Nanobody design against PTS galactitol transporter subunit IIB

The target is PTS galactitol transporter subunit IIB from a Candidatus Bathyarchaeota archaeon.

Target sequence: MRKNILVACGTAIATATIVAGKLKEFLKNHNIDANVIQCRFTEIDYYVKTLGRVDLIVTTAGFPERRDIPIVNGVPFISGIGREALEKKILEILKSH

Starting nanobody, numbered sequentially along the chain: QVQLVESGGGLVQAGDSLRLSCAASGRTFNILFDGWFRQALGKEREFVAVILKSDGSTYYTDSVKGRFTISRDNAKNTVYLQMNSLKPEDTAVYYCARITIGVDEDGYYYLDKDYWGQGTQVTVSS

The complexes described here are computer models, and every binding outcome is a prediction drawn from them rather than a measurement.

Candidate 1. I31Y/F33L/I101L ranks worse than the parent sequence, which is the best design so far and at this point the starting nanobody. In the parent, Phe33 of CDR1 lies against target Thr15 and Ile18, Ile101 of CDR3 meets target Val75, and Ile31 has no steady partner. The candidate has no reliable modeled pose, so its new contacts are unknown. Leucine may cover the Thr15 and Ile18 surface less well than an aromatic ring, but the three replacements cannot be judged separately.

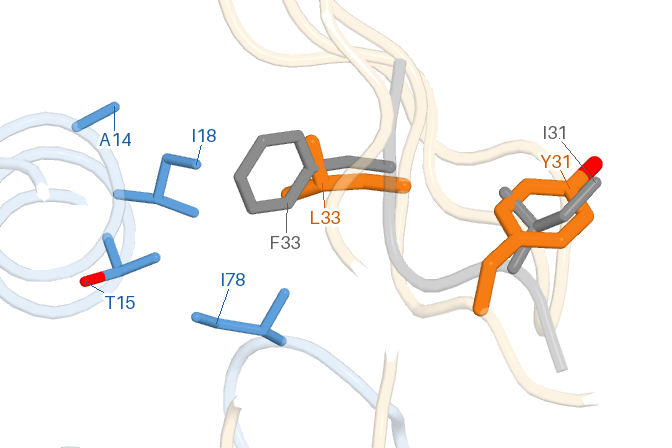
F33L and I31Y near target Ala14, Thr15, Ile18 and Ile78, with old side chains in gray, new ones in orange and target residues in blue. Here and below, any dashes link polar atoms that lie close in one sampled model; a bond that most other predictions lack is treated as absent in the text.

Candidate 2. V103Y also ranks worse. Val103 sits in CDR3 and makes no consistent contact with the target, yet with tyrosine there the model cannot place the nanobody with confidence. The contacts do not explain this result.

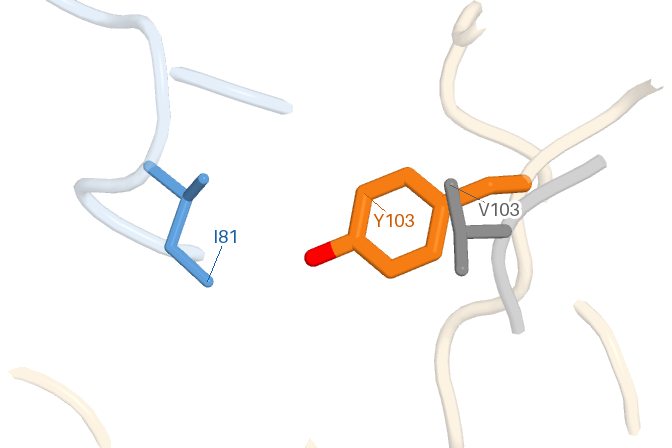
V103Y shown with target Ile81.

Candidate 3. With V50M/S57G/Y109W the design ranks worse, and its binding position is uncertain. All three sites touch the target in the parent. In CDR2, Val50 rests on target Ile18 and Ser57 hydrogen-bonds to target Lys22, while Tyr109 in CDR3 covers target Val75 and Ile81. Glycine has no hydroxyl to offer the lysine, and methionine and tryptophan need more room than the residues they replace. Any of these changes could be responsible.

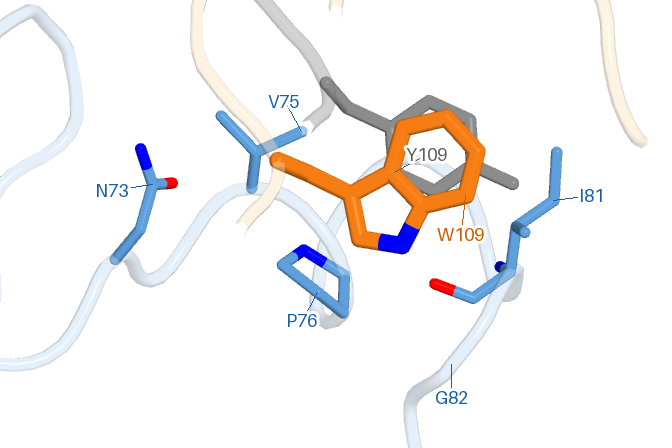
Y109W beside target Asn73, Val75, Pro76, Ile81 and Gly82.

Candidate 4. L52F ranks worse than the parent sequence. Leu52 in CDR2 spans two hydrophobic target residues, Ile18 and Ile78, and the phenylalanine variant finds no dependable pose. Since the replacement keeps the site nonpolar, shape is the likelier problem: a broad, rigid ring may not fit where a branched leucine does.

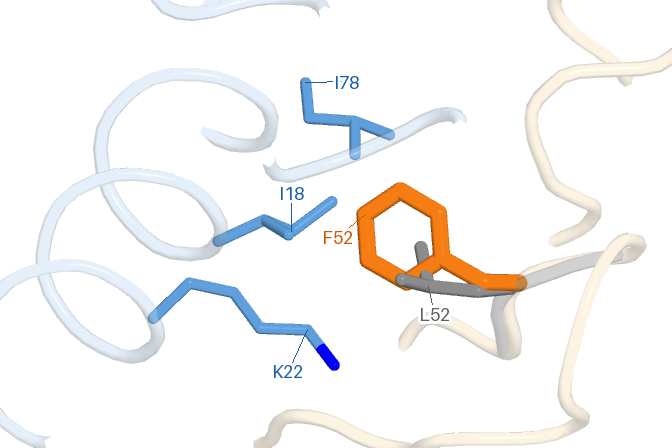
L52F, with the variant laid onto the parent's pose, near target Ile18, Lys22 and Ile78.

Candidate 5. The combination L32F/S57N/Y59W ranks worse. In the parent, Leu32 of CDR1 sits against target Ile78 and Ser79, Ser57 bonds to target Lys22, and Tyr59 of CDR2 lies along target Ile18 and Lys22. Each replacement adds bulk at an existing contact, so crowding is plausible even though asparagine can still accept a hydrogen bond. The modeled complex is too uncertain to show which change matters.

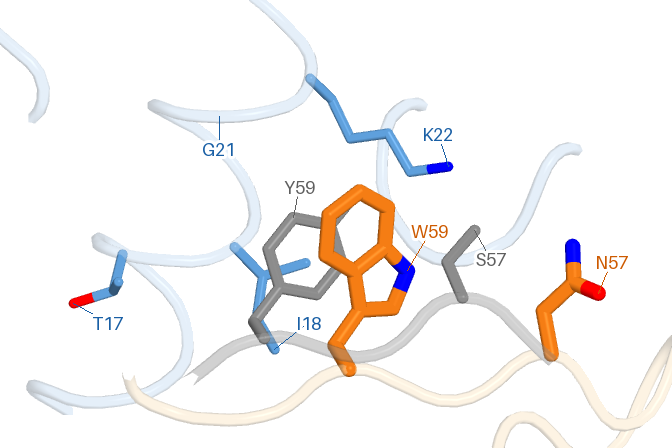
Y59W and S57N next to target Thr17, Ile18, Gly21 and Lys22.

Candidate 6. L32I/S57R/I101E ranks worse, again without a trustworthy pose. Arginine removes the Ser57 hydroxyl and brings a positive charge toward target Lys22, which is also positive. Glutamate puts a charge where Ile101 touches the nonpolar target Val75, and isoleucine changes the branching of the side chain facing target Ile78 and Ser79. The two charges look like the poorer chemical matches, though neither is tested alone.

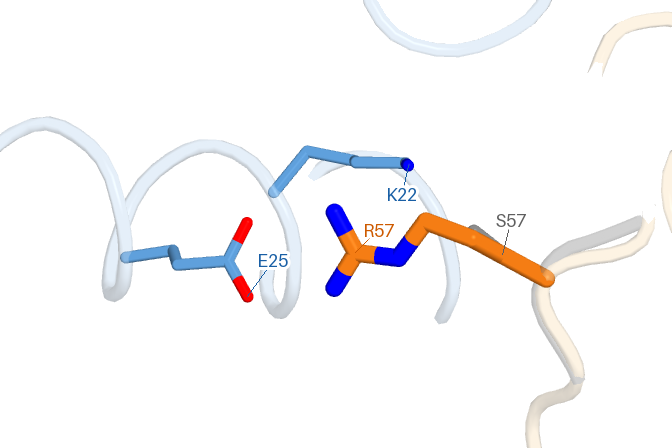
S57R, with the variant laid onto the parent's pose, near target Lys22 and Glu25.

Candidate 7. On its own, L32Y ranks worse. The parent's leucine fits against target Ile78 and Ser79, whereas the tyrosine variant cannot be placed reliably. This suggests that the site favors a compact aliphatic side chain over a large ring, a reading consistent with the phenylalanine in candidate 5.

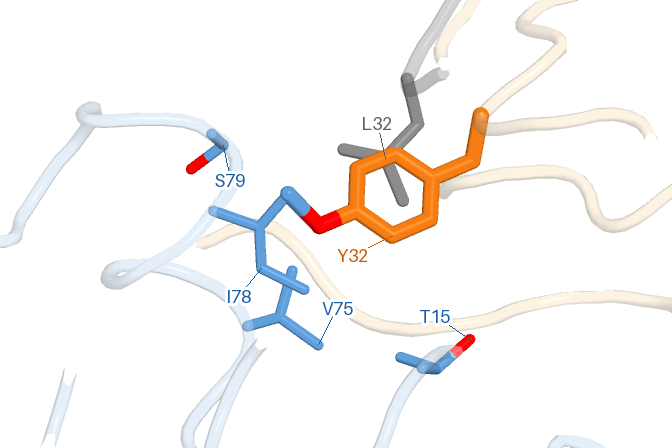
L32Y among target Thr15, Val75, Ile78 and Ser79.

Candidate 8. L32F/F33M/Y109W ranks worse and yields no well-defined complex. It again puts a ring at binder position 32 and enlarges the residue over target Val75 and Ile81. It also swaps the Phe33 ring on target Thr15 and Ile18 for a flexible methionine. The result echoes candidates 1, 3 and 5 without isolating a cause, and the starting nanobody remains the parent sequence.

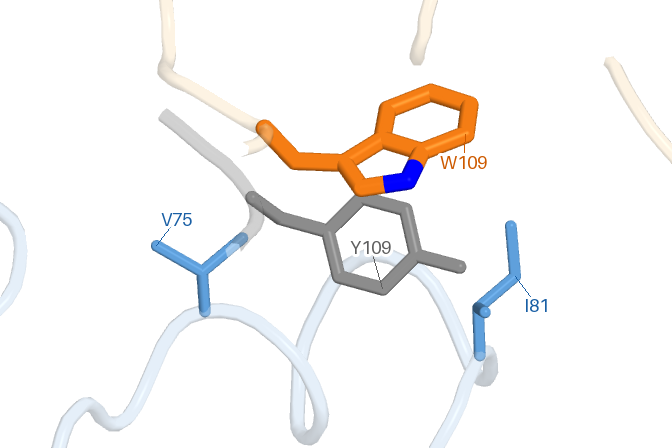
Y109W with target Val75 and Ile81.

Candidate 9. Y108E ranks better and becomes the parent sequence. Tyr108 in CDR3 has no steady contact with the target, but Glu108 forms a hydrogen bond to Asn73, on a target strand. A carboxylate is a good acceptor for an asparagine amide. The gain probably comes from adding this polar contact at a position with no packing against the target to lose.

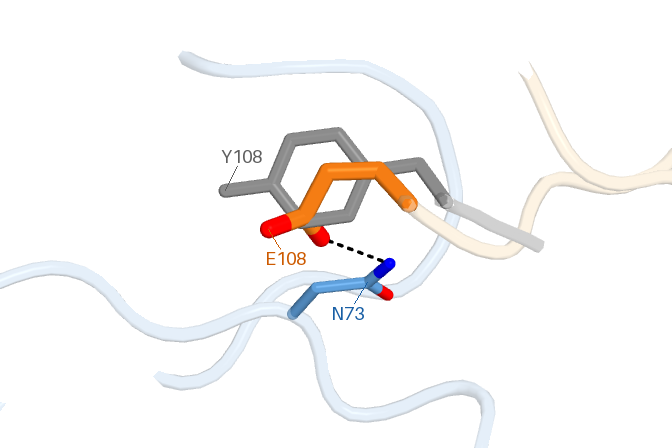
Y108E beside target Asn73.

Candidate 10. L32V ranks better still and is carried forward. Valine keeps the leucine's contacts with target Ile78 and Ser79, while the surrounding interface shifts. Binder Phe33 now reaches target Ile78, and binder Tyr59 reaches target Thr17. In CDR2, Leu52 loses target Ile78, and Ser54 loses both its hydrogen bond to that residue's backbone and its contact with target Ser79. The smaller side chain may let CDR1 settle closer, although this mix of gains and losses does not clearly account for the improvement.

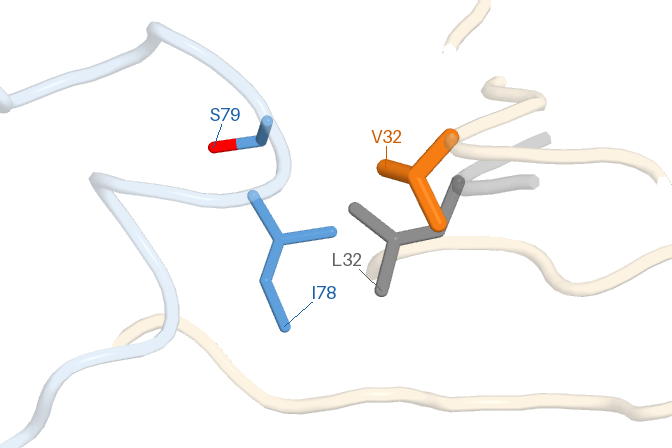
L32V against target Ile78 and Ser79.

Candidate 11. V32L/F33L/Y110Q ranks worse, so the parent sequence is kept. Leu32 touches the same target residues as valine. Leu33, however, only grazes target Ile18, where phenylalanine covers Thr15, Ile18 and Ile78. Position 110 in CDR3 stays peripheral, trading a faint contact with target Val75 for one with Asn73. Elsewhere, binder Leu52 regains target Ile78, the hydrogen bond to target Lys22 passes from Ser57 to Tyr59, and Tyr59 and Tyr109 lose target Thr17 and Val75, respectively. The missing ring at position 33 is the likeliest cause, in line with candidates 1 and 8, but it is not isolated.

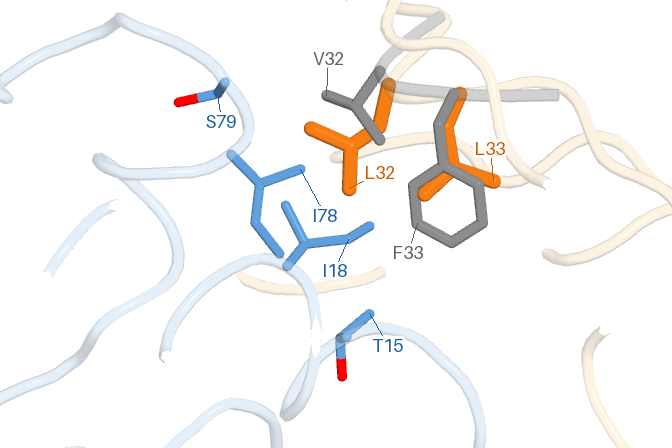
V32L and F33L facing target Thr15, Ile18, Ile78 and Ser79.

Candidate 12. The CDR3 set I101L/V103Y/Y109P ranks better, and all three replacements enter the parent sequence. Pro109 keeps the backbone hydrogen bond that the parent's Tyr109 makes to target Asn73, and its side chain meets target Val75 and Pro76 instead of Val75 and Ile81. Leu101 touches target Ser79 where isoleucine touches Val75, and Tyr103 gains a marginal contact with target Ile81. Proline may stiffen the loop while offering a small nonpolar ring to this patch, but the credit belongs to the set. V103Y ranks worse alone in candidate 2, so its effect may depend on its neighbors or be outweighed here.

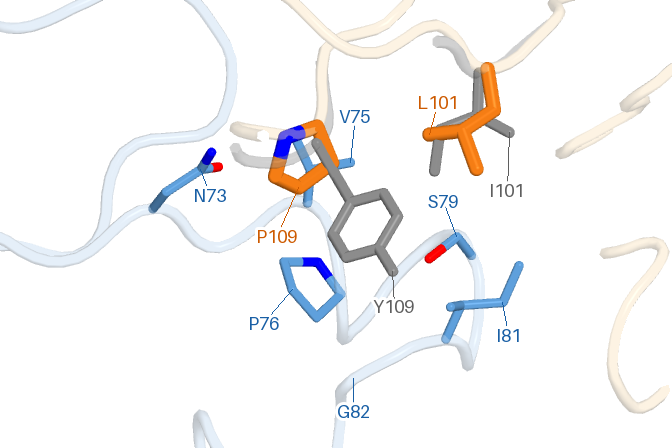
Y109P and I101L near target Asn73, Val75, Pro76, Ser79, Ile81 and Gly82.

Candidate 13. L111V ranks far worse than the parent sequence. Leu111 in CDR3 sits firmly against Thr15, on a target helix, and the shorter valine hardly reaches it. CDR1 also loosens, with Val32 losing target Ser79 and Phe33 losing target Ile78, although binder Ser54 recovers its bond to the Ile78 backbone. The leucine's extra length appears to help seat the nanobody on this helix.

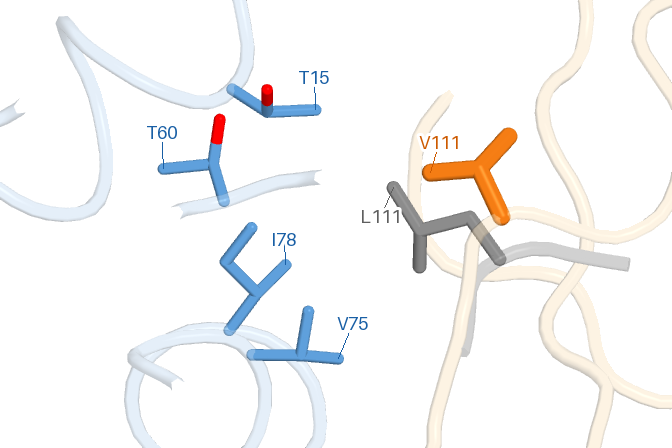
L111V with target Thr15, Thr60, Val75 and Ile78.

Candidate 14. K113E ranks worse and is not kept. Lys113 in CDR3 has no steady target partner, and glutamate only brushes target Ala12. Binder Pro109 and Leu111 even gain contacts with target Asn73 and Val75, respectively, so the contacts do not explain the drop. Unlike Glu108, this glutamate finds no hydrogen-bond partner on the target.

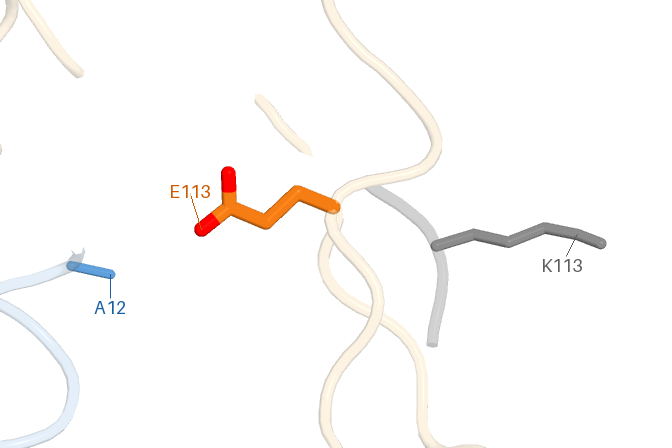
K113E near target Ala12.

Candidate 15. V32L/F33Y/Y110Q ranks better and becomes the parent sequence. Tyr33 keeps a ring against target Thr15 and Ile18 and adds a hydrogen bond to Thr15, while giving up Ile78. Leu32 holds target Ile78 and Ser79, and Gln110 lightly touches target Thr60, Ala61 and Val75. Binder Leu52 returns to target Ile78, Ser54 bonds to its backbone again, and Pro109 settles against target Asn73. Binder Tyr59 loses target Thr17, and Leu101 loses target Ser79. Candidate 11 shares V32L/Y110Q but has leucine at position 33, which points toward the tyrosine as the useful change. Those two candidates also differ in CDR3, so this remains an inference.

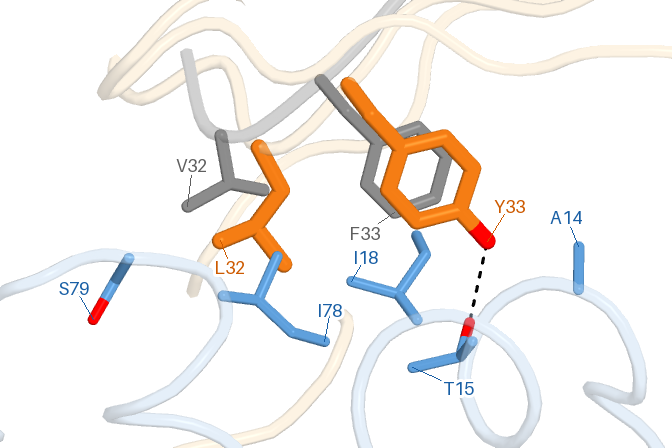
F33Y and V32L beside target Ala14, Thr15, Ile18, Ile78 and Ser79.

Candidate 16. L111V, now on the new parent sequence, ranks worse. Once more, the leucine's solid contact with target Thr15 dwindles to a light touch with valine. The same result in two backgrounds supports the idea that this position needs the longer side chain.

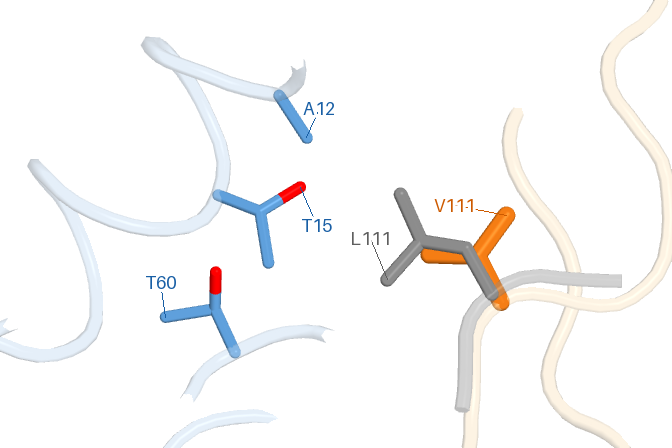
L111V with target Ala12, Thr15 and Thr60.

The best design overall is candidate 15, which carries F33Y/I101L/V103Y/Y108E/Y109P/Y110Q, with position 32 back at leucine. It ranks far better than the starting nanobody, and its interface is predicted with confidence.

Final sequence: QVQLVESGGGLVQAGDSLRLSCAASGRTFNILYDGWFRQALGKEREFVAVILKSDGSTYYTDSVKGRFTISRDNAKNTVYLQMNSLKPEDTAVYYCARITLGYDEDGEPQLDKDYWGQGTQVTVSS

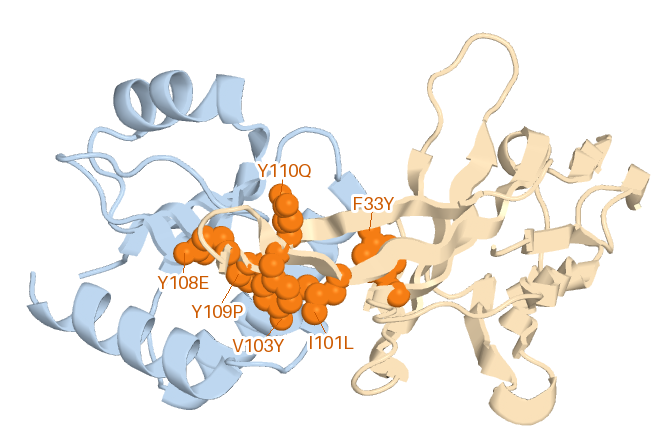
The whole final complex, with the target in pale blue, the binder in pale orange and the side chains that differ from the start as orange spheres.

The predictions favor a binder that covers the target helix from Ile13 to Ile18 with hydrophobic side chains. Framework Phe37 and Phe47 sit on target Ala14, with Phe47 also reaching Ile13 and Thr17, while binder Val50, Leu52 and Tyr59 gather around target Ile18. Target Thr15 is best served by leucine at binder position 111 and an aromatic ring at 33, where tyrosine also supplies a hydrogen bond. Target Ile78 and Ser79 suit leucine or valine at binder position 32.

Polar contacts border this surface. Target Lys22 takes a salt bridge from binder Asp55 and a hydrogen bond from Ser57, and the target's Ile78 backbone bonds to binder Ser54. Target Asn73 pairs with binder Glu108 and the backbone of Pro109, whose ring rests on target Val75 and Pro76.

The predictions most clearly disfavor shortening Leu111 to valine, and they also count against aromatic rings at binder positions 32 and 52 and glutamate at 113. With less certainty, because these changes appear only in combinations, they argue against removing the ring at 33, replacing Ser57, or putting tryptophan at 59 or 109.